Designing an antibody against a cellobiose-specific IIA protein

Let's begin with a phenylalanine, its ring offered to the antibody from a helix of our target, the PTS system cellobiose-specific IIA protein of an Erysipelotrichaceae bacterium. Nothing here is measured in a lab: the structures are computed, and so is every verdict.

Here is the target: MKNMELTCFNIISNAGAAKSAFLDALSAIKIKQFDSAKTKLKEGEHFLREAHKTHMGIISQEASGIKTEFSLLLMHAEDQINTAEIIKILVDELIQLYPKK

And here is our starting antibody Fv: VH: EVQLVESGGGLVQPGGSLRLSCAASGFSLRYFFIHWVRQAPGKGLEWVASIVPLVGITSYADSVKGRFTISADTSKNTAYLQMNSLRAEDTAVYYCARSQFYGDGLSIAYWGQGTLVTVSS VL: DIQMTQSPSSLSASVGDRVTITCRASQSIDDNLAWYQQKPGKAPKLLIYSTSSLQSGVPSRFSGSRSGTDFTLTISSLQPEDFATYYCQQSDLDDDIIWTFGQGTKVEIK

Backbone model:
Amino acid sequence: MKNMELTCFNIISNAGAAKSAFLDALSAIKIKQFDSAKTKLKEGEHFLREAHKTHMGIISQEASGIKTEFSLLLMHAEDQINTAEIIKILVDELIQLYPKK
Amino acid sequence: EVQLVESGGGLVQPGGSLRLSCAASGFSLRYFFIHWVRQAPGKGLEWVASIVPLVGITSYADSVKGRFTISADTSKNTAYLQMNSLRAEDTAVYYCARSQFYGDGLSIAYWGQGTLVTVSS
Amino acid sequence: DIQMTQSPSSLSASVGDRVTITCRASQSIDDNLAWYQQKPGKAPKLLIYSTSSLQSGVPSRFSGSRSGTDFTLTISSLQPEDFATYYCQQSDLDDDIIWTFGQGTKVEIK
Repeated sequence: MKNMELTCFNIISNAGAAKSAFLDALSAIKIKQFDSAKTKLKEGEHFLREAHKTHMGIISQEASGIKTEFSLLLMHAEDQINTAEIIKILVDELIQLYPKK
Repeated sequence: EVQLVESGGGLVQPGGSLRLSCAASGFSLRYFFIHWVRQAPGKGLEWVASIVPLVGITSYADSVKGRFTISADTSKNTAYLQMNSLRAEDTAVYYCARSQFYGDGLSIAYWGQGTLVTVSS
Repeated sequence: DIQMTQSPSSLSASVGDRVTITCRASQSIDDNLAWYQQKPGKAPKLLIYSTSSLQSGVPSRFSGSRSGTDFTLTISSLQPEDFATYYCQQSDLDDDIIWTFGQGTKVEIK
């Protein structure tokens, strides 16, 4: 089960990195560093995709008939992906409130 | 912004003890591999210890096993390195660092500025 | 335990030169190798992860490649800011979760 713990931790870690990058993008927008913000948004989207890819690996195992044991760590991994998605949505909306150029 | 700030370095005699702190900000330390990596003056980088606070996984380099203990206090967002039975060869700058998953691999993307530990009579 | 053997230990080069640094793993590590740059008095900086992927903000003159267990960092046209020490690093997550750096390669101005 060490592999499942690391798999969940991989998801959680990537979701956390995505959240951090999205918030950094918002901070950059606040001081009109638009190129930096664009880079941070791309980094955040990359980490979020990595979290989803790893998560899809678990879903694919279940679809092939390999039983996934329920655990609070897996539930936490689900929570962290959802939280990162919510933060991305909020950051995207908040950025639109700041003047460009 | 992700930041790691080490503290607690100083001069200590051989056989003594010292505790290093690594204050993290801009992320929850709980969810990441946190590392101590040291560099003796004029020498290369040497990994010392790692922790994943969420699951309590720790690992140590052979050179420090039994003498050093890595720990974390997630409520303070701070990692620690307890160094006991210090030797002259432990003299180094100690970096706190956070790694990142890239696929199945891990690379150390964030580093602190380091804190100097000098073990000398 | 995986040993990382880095060569050369130092080299002298001129601005504009193509510089190649190699790192050999004692056993297969797939693409799980990173390259770091360190300047005197500063913390290391991640350049390349997963063998060949550039970290954000790293100039395209840096590249990485692999042949089996031999890994290569290449600087296509050396710049003044590239005089530094370079380290390779791998992580073994399967058993003891061990992290190993190469010995370093110092790149000096000729």

Numbering runs sequentially along each chain, without an antibody scheme. Our phenylalanine is target Phe9, initially met by heavy-chain Phe33, Val52 and Phe101. Each mutant is built on, and compared with, the best design so far, which we call the baseline.

1. With heavy-chain Gly26 to Phe and Phe32 to Val, the antibody is predicted to rank below the baseline. In the baseline's CDR-H1, the Gly26 backbone hydrogen-bonds to target Ser20, and Phe32 rests against target Ser13. The mutant cannot be placed reliably, and either added bulk or the lost ring could be responsible. We keep neither.

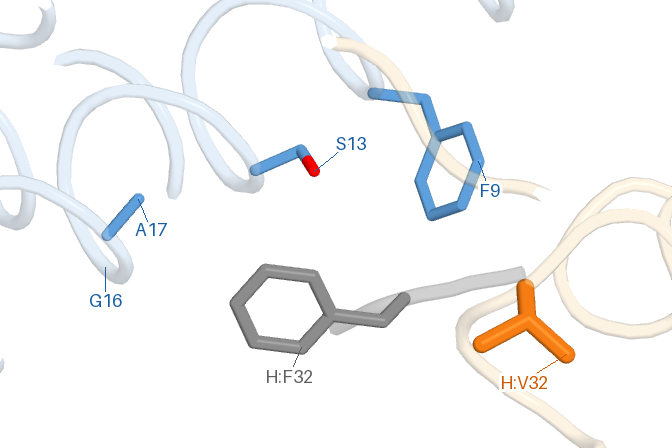
Heavy-chain Phe32 to Val, with the old side chain gray, the new one orange, and target Phe9, Ser13, Gly16 and Ala17 blue. The close-ups each come from a single predicted structure, whose polar contacts are dashed; the text counts only contacts that most of the models share.

2. From what the model says, heavy-chain Tyr31 to Asp likely enhances binding greatly. This CDR-H1 tyrosine lies against target Ile12 and His76. Aspartate keeps Ile12 and adds a backbone hydrogen bond to target Ser13, while light-chain Leu93 reaches target Leu6. Perhaps a smaller, acidic residue lets the loop settle better. This becomes our baseline.

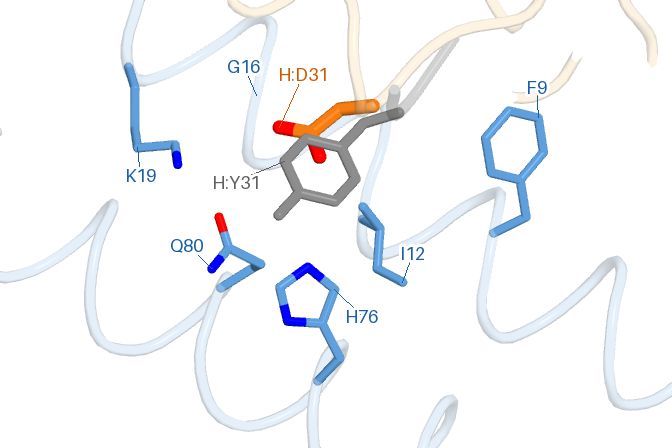
Heavy-chain Tyr31 to Asp, near target Ile12, Lys19 and His76.

3. Heavy-chain Arg30 to Ser, Pro53 to Ala and Gly105 to Ala: a better predicted binder. Position 30 trades a faint contact with target His76 for one with Phe9, and the other two never steadily engage the target. Heavy-chain Val52 gains target Met1, and heavy-chain Leu54 gains Phe9, so the benefit may be indirect. We carry all three forward, crediting none individually.

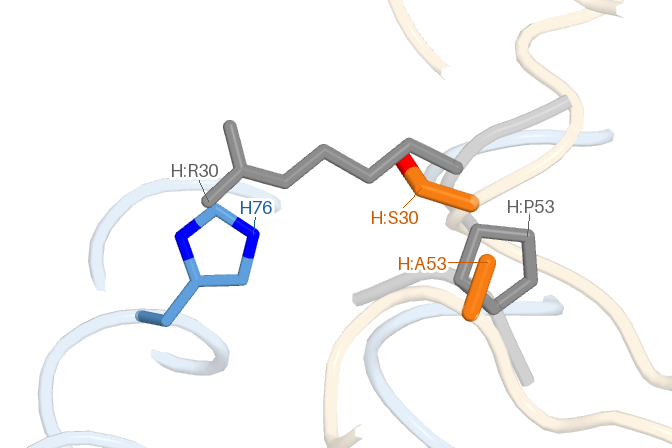
Heavy-chain Arg30 to Ser and Pro53 to Ala, with target His76.

4. With heavy-chain Phe101 to His, the mutant is expected to rank far below the baseline. This CDR-H3 ring lies across target Leu6, Phe9, Asn10 and Ser13, and with histidine no dependable binding arrangement emerges. A smaller, more polar ring probably suits that partly greasy surface poorly. Phenylalanine stays.

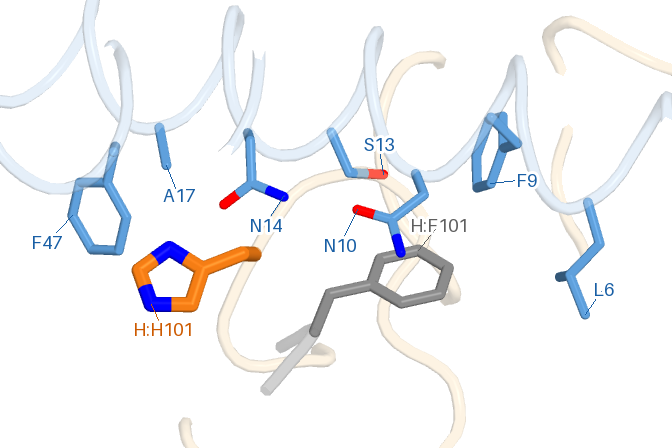
Heavy-chain Phe101 to His, overlaid on the baseline's pose beside target Leu6, Phe9, Asn10 and Ser13.

5. The model suggests that heavy-chain Ile57 to Val leaves binding about the same. Either side chain at this CDR-H2 position meets target Met1, so the extra carbon seems dispensable. Heavy-chain Val52 and Leu54 lose target Met1 and Leu73, respectively, at no evident cost. The baseline stands.

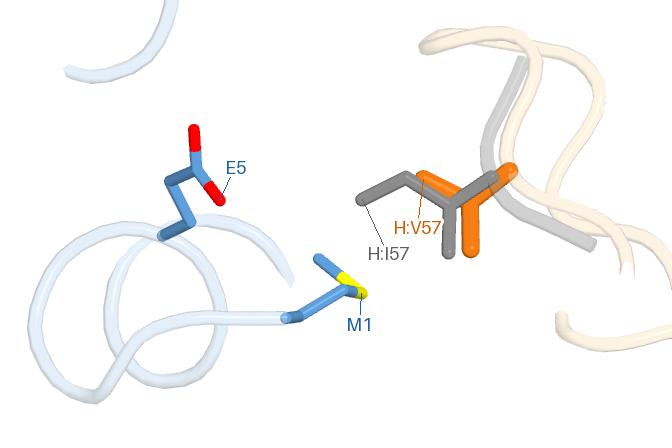
Heavy-chain Ile57 to Val, beside target Met1 and Glu5.

6. Heavy-chain Asp31 to Tyr: a far worse predicted binder. The restored tyrosine retains target Ile12 and the backbone bond to Ser13, adds packing against target His76 and Gln80, and even hydrogen-bonds to His76. Heavy-chain Leu54 does lose target Phe9, but these contacts hardly explain so large a drop. We keep aspartate.

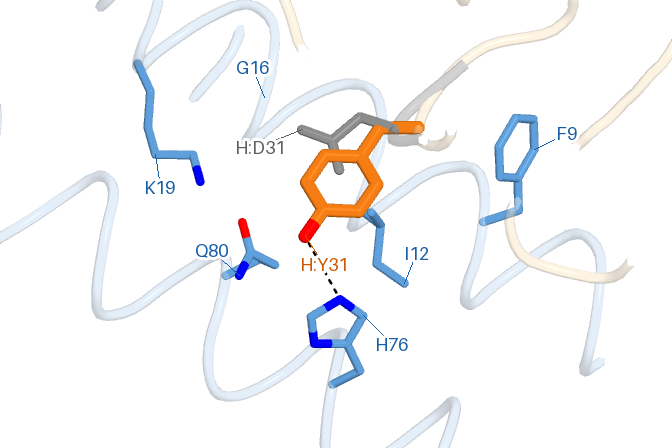
Heavy-chain Asp31 to Tyr, near target Ile12, His76 and Gln80.

7. With heavy-chain Phe101 to Gln and Gly103 to Leu, predicted binding falls far below the baseline. We remove the ring covering target Leu6 and Phe9, along with the glycine whose backbone bonds to target Asn10, and the antibody's placement becomes uncertain. Losing the ring fits mutant 4, though leucine may also crowd the loop. Both are discarded.

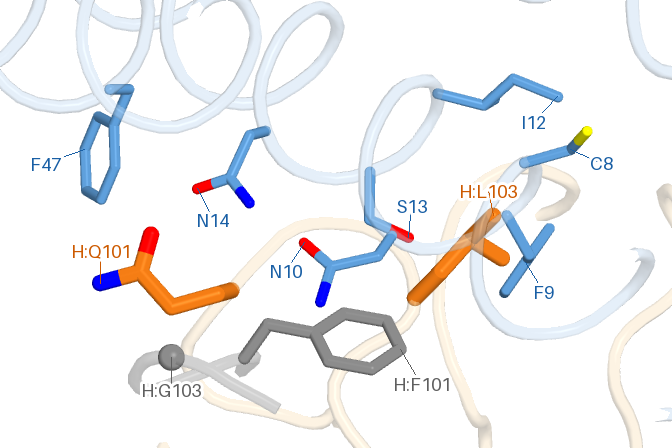
Heavy-chain Phe101 to Gln and Gly103 to Leu, overlaid on the baseline's pose near target Phe9, Asn10 and Ser13.

8. According to the model, heavy-chain Phe33 to Val with Val55 to Phe likely enhances binding. Position 33 gives up target Met1 but keeps Phe9. Position 55, in CDR-H2, expands from target Leu73 alone to Met1, Glu5 and Phe9 as well. The ring may cover this largely hydrophobic patch better from there, though we cannot separate the mutations. Elsewhere, heavy-chain Val2 and Arg98 gain hydrogen bonds to target Asp24 and Ser20, while heavy-chain Gly26 loses its bond to Ser20. We adopt both mutations.

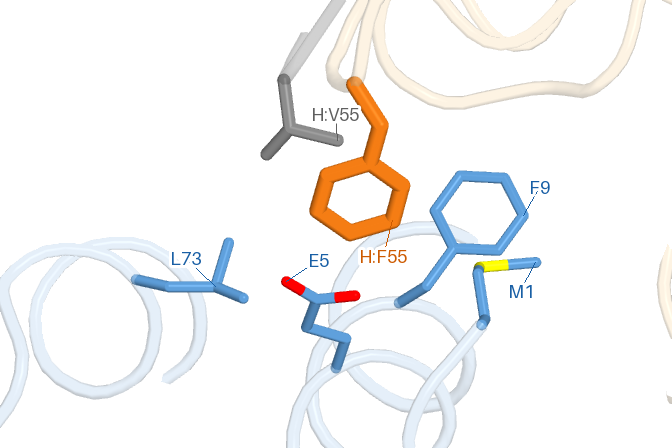
Heavy-chain Val55 to Phe, among target Met1, Glu5, Phe9 and Leu73.

9. Heavy-chain Val33 to Ser and Phe55 to Leu: a much worse binder in the prediction. Both baseline residues touch target Phe9, and the mutant's own contacts are too uncertain to read. Making one polar while shrinking the other plausibly strips hydrophobic cover from that ring. We stay with the baseline.

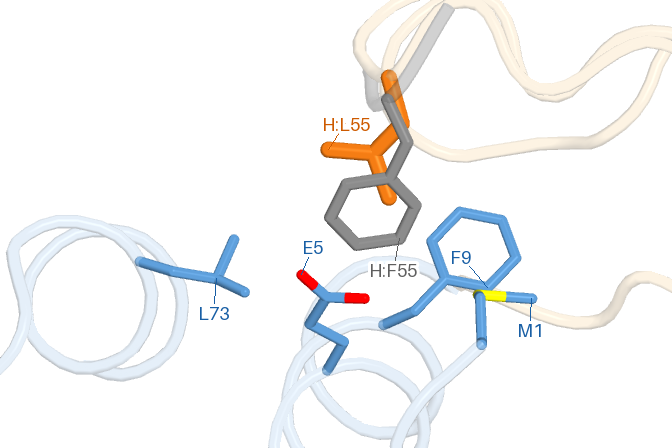
Heavy-chain Phe55 to Leu, overlaid on the baseline's pose with target Met1, Glu5, Phe9 and Leu73.

10. With heavy-chain Asp31 to Asn, Phe55 to Gly and Phe101 to Leu, the computed ranking is far below the baseline. In the current baseline, Asp31 forms a salt bridge with target Lys19, and both phenylalanines press against target Phe9. The mutant lacks that charge and those rings, and finds no convincing fit. Any of these losses could matter, and we retain none.

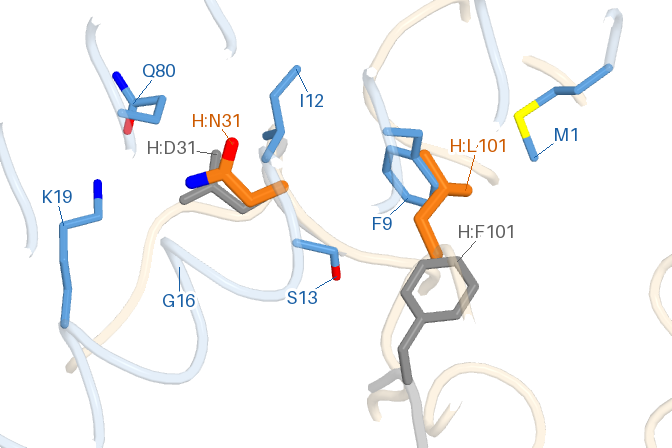
Heavy-chain Phe101 to Leu and Asp31 to Asn, overlaid on the baseline's pose near target Phe9, Ser13 and Lys19.

11. As modelled, heavy-chain Phe55 to Leu, Ile57 to Ser and Ser107 to Ala likely have no net effect on binding. Leu55 loses target Met1 but holds Glu5, Phe9 and Leu73, while Ser57 and Ala107 make no lasting contact. Heavy-chain Leu54 gains target Ile12, Leu73 and His76, perhaps compensating. Since leucine is tolerated here, suspicion in mutant 9 shifts toward Ser33 or the pairing. The baseline is unchanged.

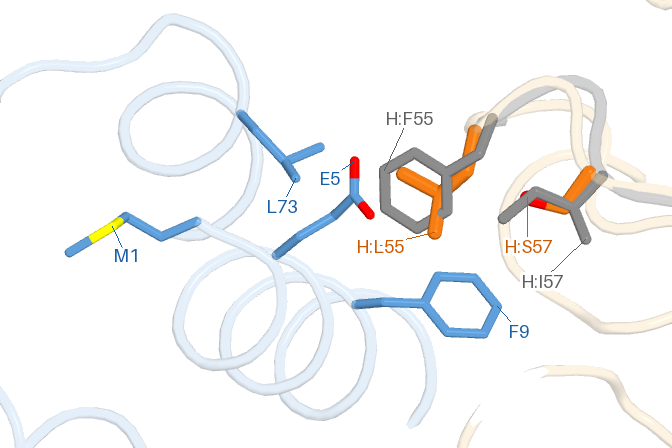
Heavy-chain Phe55 to Leu and Ile57 to Ser, with target Met1, Glu5, Phe9 and Leu73.

12. Heavy-chain Ile57 to Ser and Ser107 to Ala, plus light-chain Thr51 to Ala: essentially no change in predicted binding. Ile57 only grazes target Met1, and serine lets go. The other positions have no steady hold on the target before or after, which probably explains the indifference. We leave these out.

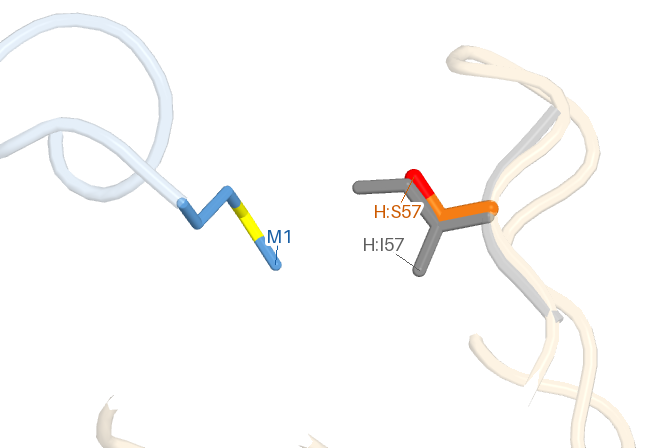
Heavy-chain Ile57 to Ser, beside target Met1.

13. With heavy-chain Gly26 to Tyr, Asp31 to Glu and Val52 to Ile, the antibody is predicted to rank alongside the baseline. Tyr26 merely brushes target Ser20 and Leu23, and Ile52 still meets target Phe9. Glu31 loses target Gly16 but preserves the Ile12 packing, Ser13 backbone bond and Lys19 salt bridge, suggesting that either acid serves. We keep the baseline.

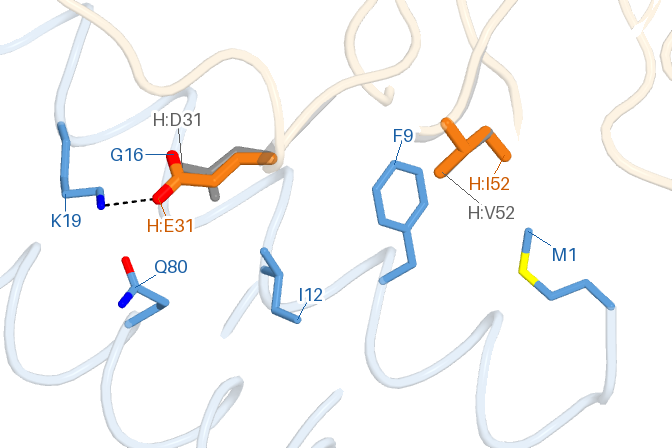
Heavy-chain Asp31 to Glu and Val52 to Ile, near target Phe9, Ile12 and Lys19.

14. From what the model says, heavy-chain Phe32 to Ile with Ile57 to Phe likely diminishes binding sharply. Phe32 now lies over target Gly16 and Ala17, whereas isoleucine only skims target Phe9 and Ser13. Position 57 grazes target Met1 either way. Heavy-chain Asp31 loses target Gly16 and its salt bridge, and heavy-chain Val2 loses its bond to target Asp24. The ring at 32 may brace this region, although it is never changed alone. We take neither mutation.

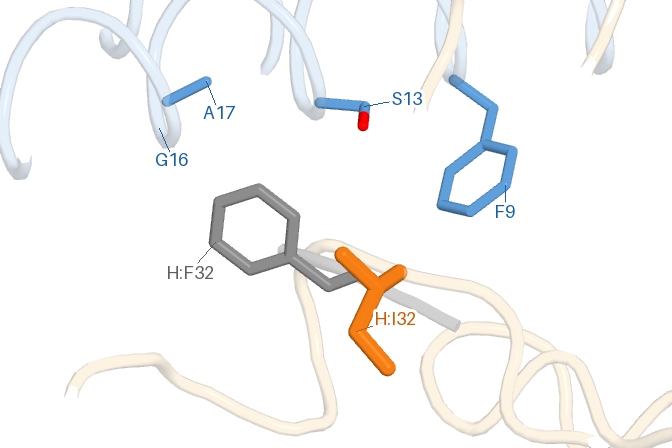
Heavy-chain Phe32 to Ile, with target Phe9, Ser13, Gly16 and Ala17.

15. Heavy-chain Ser30 to Tyr, Asp31 to Phe and Tyr110 to His: a far weaker predicted binder. Tyr30 finds no steady partner, and His110 lacks tyrosine's hydrogen bond to target Lys40. Phe31 reaches target His76 and Gln80 but gives up Gly16 and the Lys19 salt bridge. That echoes the aromatic residue in mutant 6, though the blame may be shared. All three are dropped.

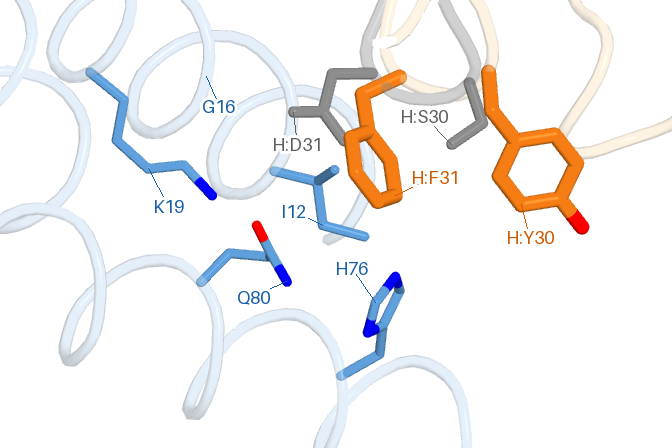
Heavy-chain Asp31 to Phe and Ser30 to Tyr, near target Ile12, Lys19, His76 and Gln80.

Our best design, then, is mutant 8, predicted to bind far better than the start, with a confidently modelled interface. It carries heavy-chain Arg30 to Ser, Tyr31 to Asp, Phe33 to Val, Pro53 to Ala, Val55 to Phe and Gly105 to Ala.

Here is its sequence: VH: EVQLVESGGGLVQPGGSLRLSCAASGFSLSDFVIHWVRQAPGKGLEWVASIVALFGITSYADSVKGRFTISADTSKNTAYLQMNSLRAEDTAVYYCARSQFYGDALSIAYWGQGTLVTVSS VL: DIQMTQSPSSLSASVGDRVTITCRASQSIDDNLAWYQQKPGKAPKLLIYSTSSLQSGVPSRFSGSRSGTDFTLTISSLQPEDFATYYCQQSDLDDDIIWTFGQGTKVEIK

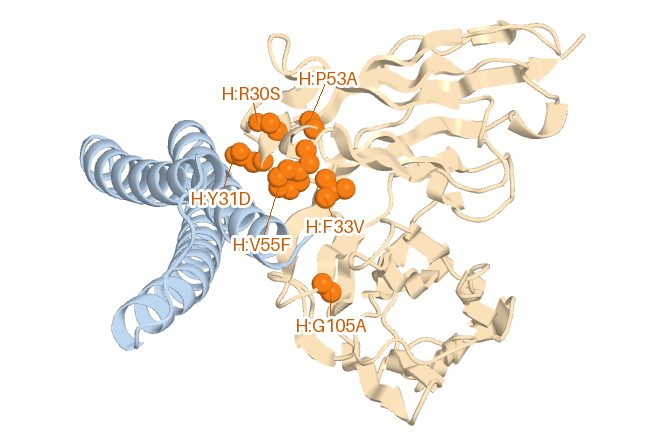
The whole final complex, with the target pale blue, the antibody pale orange, and side chains that differ from the start as orange spheres.

So what does this target want? The predictions favor hydrophobic cover around its Phe9, supplied by the heavy chain: phenylalanine at 101, valine at 33, valine or isoleucine at 52, and phenylalanine at 55, where leucine passes in one combination. Farther along the helix, they favor an acid at heavy-chain 31, facing target Lys19, and probably phenylalanine at heavy-chain 32, over the small target residues Gly16 and Ala17.

Around that core, heavy-chain Gln100 and Tyr102 meet target Phe47, while heavy-chain Val2, Arg98 and Tyr110 and light-chain Ser56 supply hydrogen bonds, none tested in isolation. Heavy-chain 57 and 107 appear to tolerate small residues. Within the heavy chain, the predictions argue against an aromatic residue at 31, against replacing Phe101 and, more tentatively, against losing the ring at 32 or making 33 polar.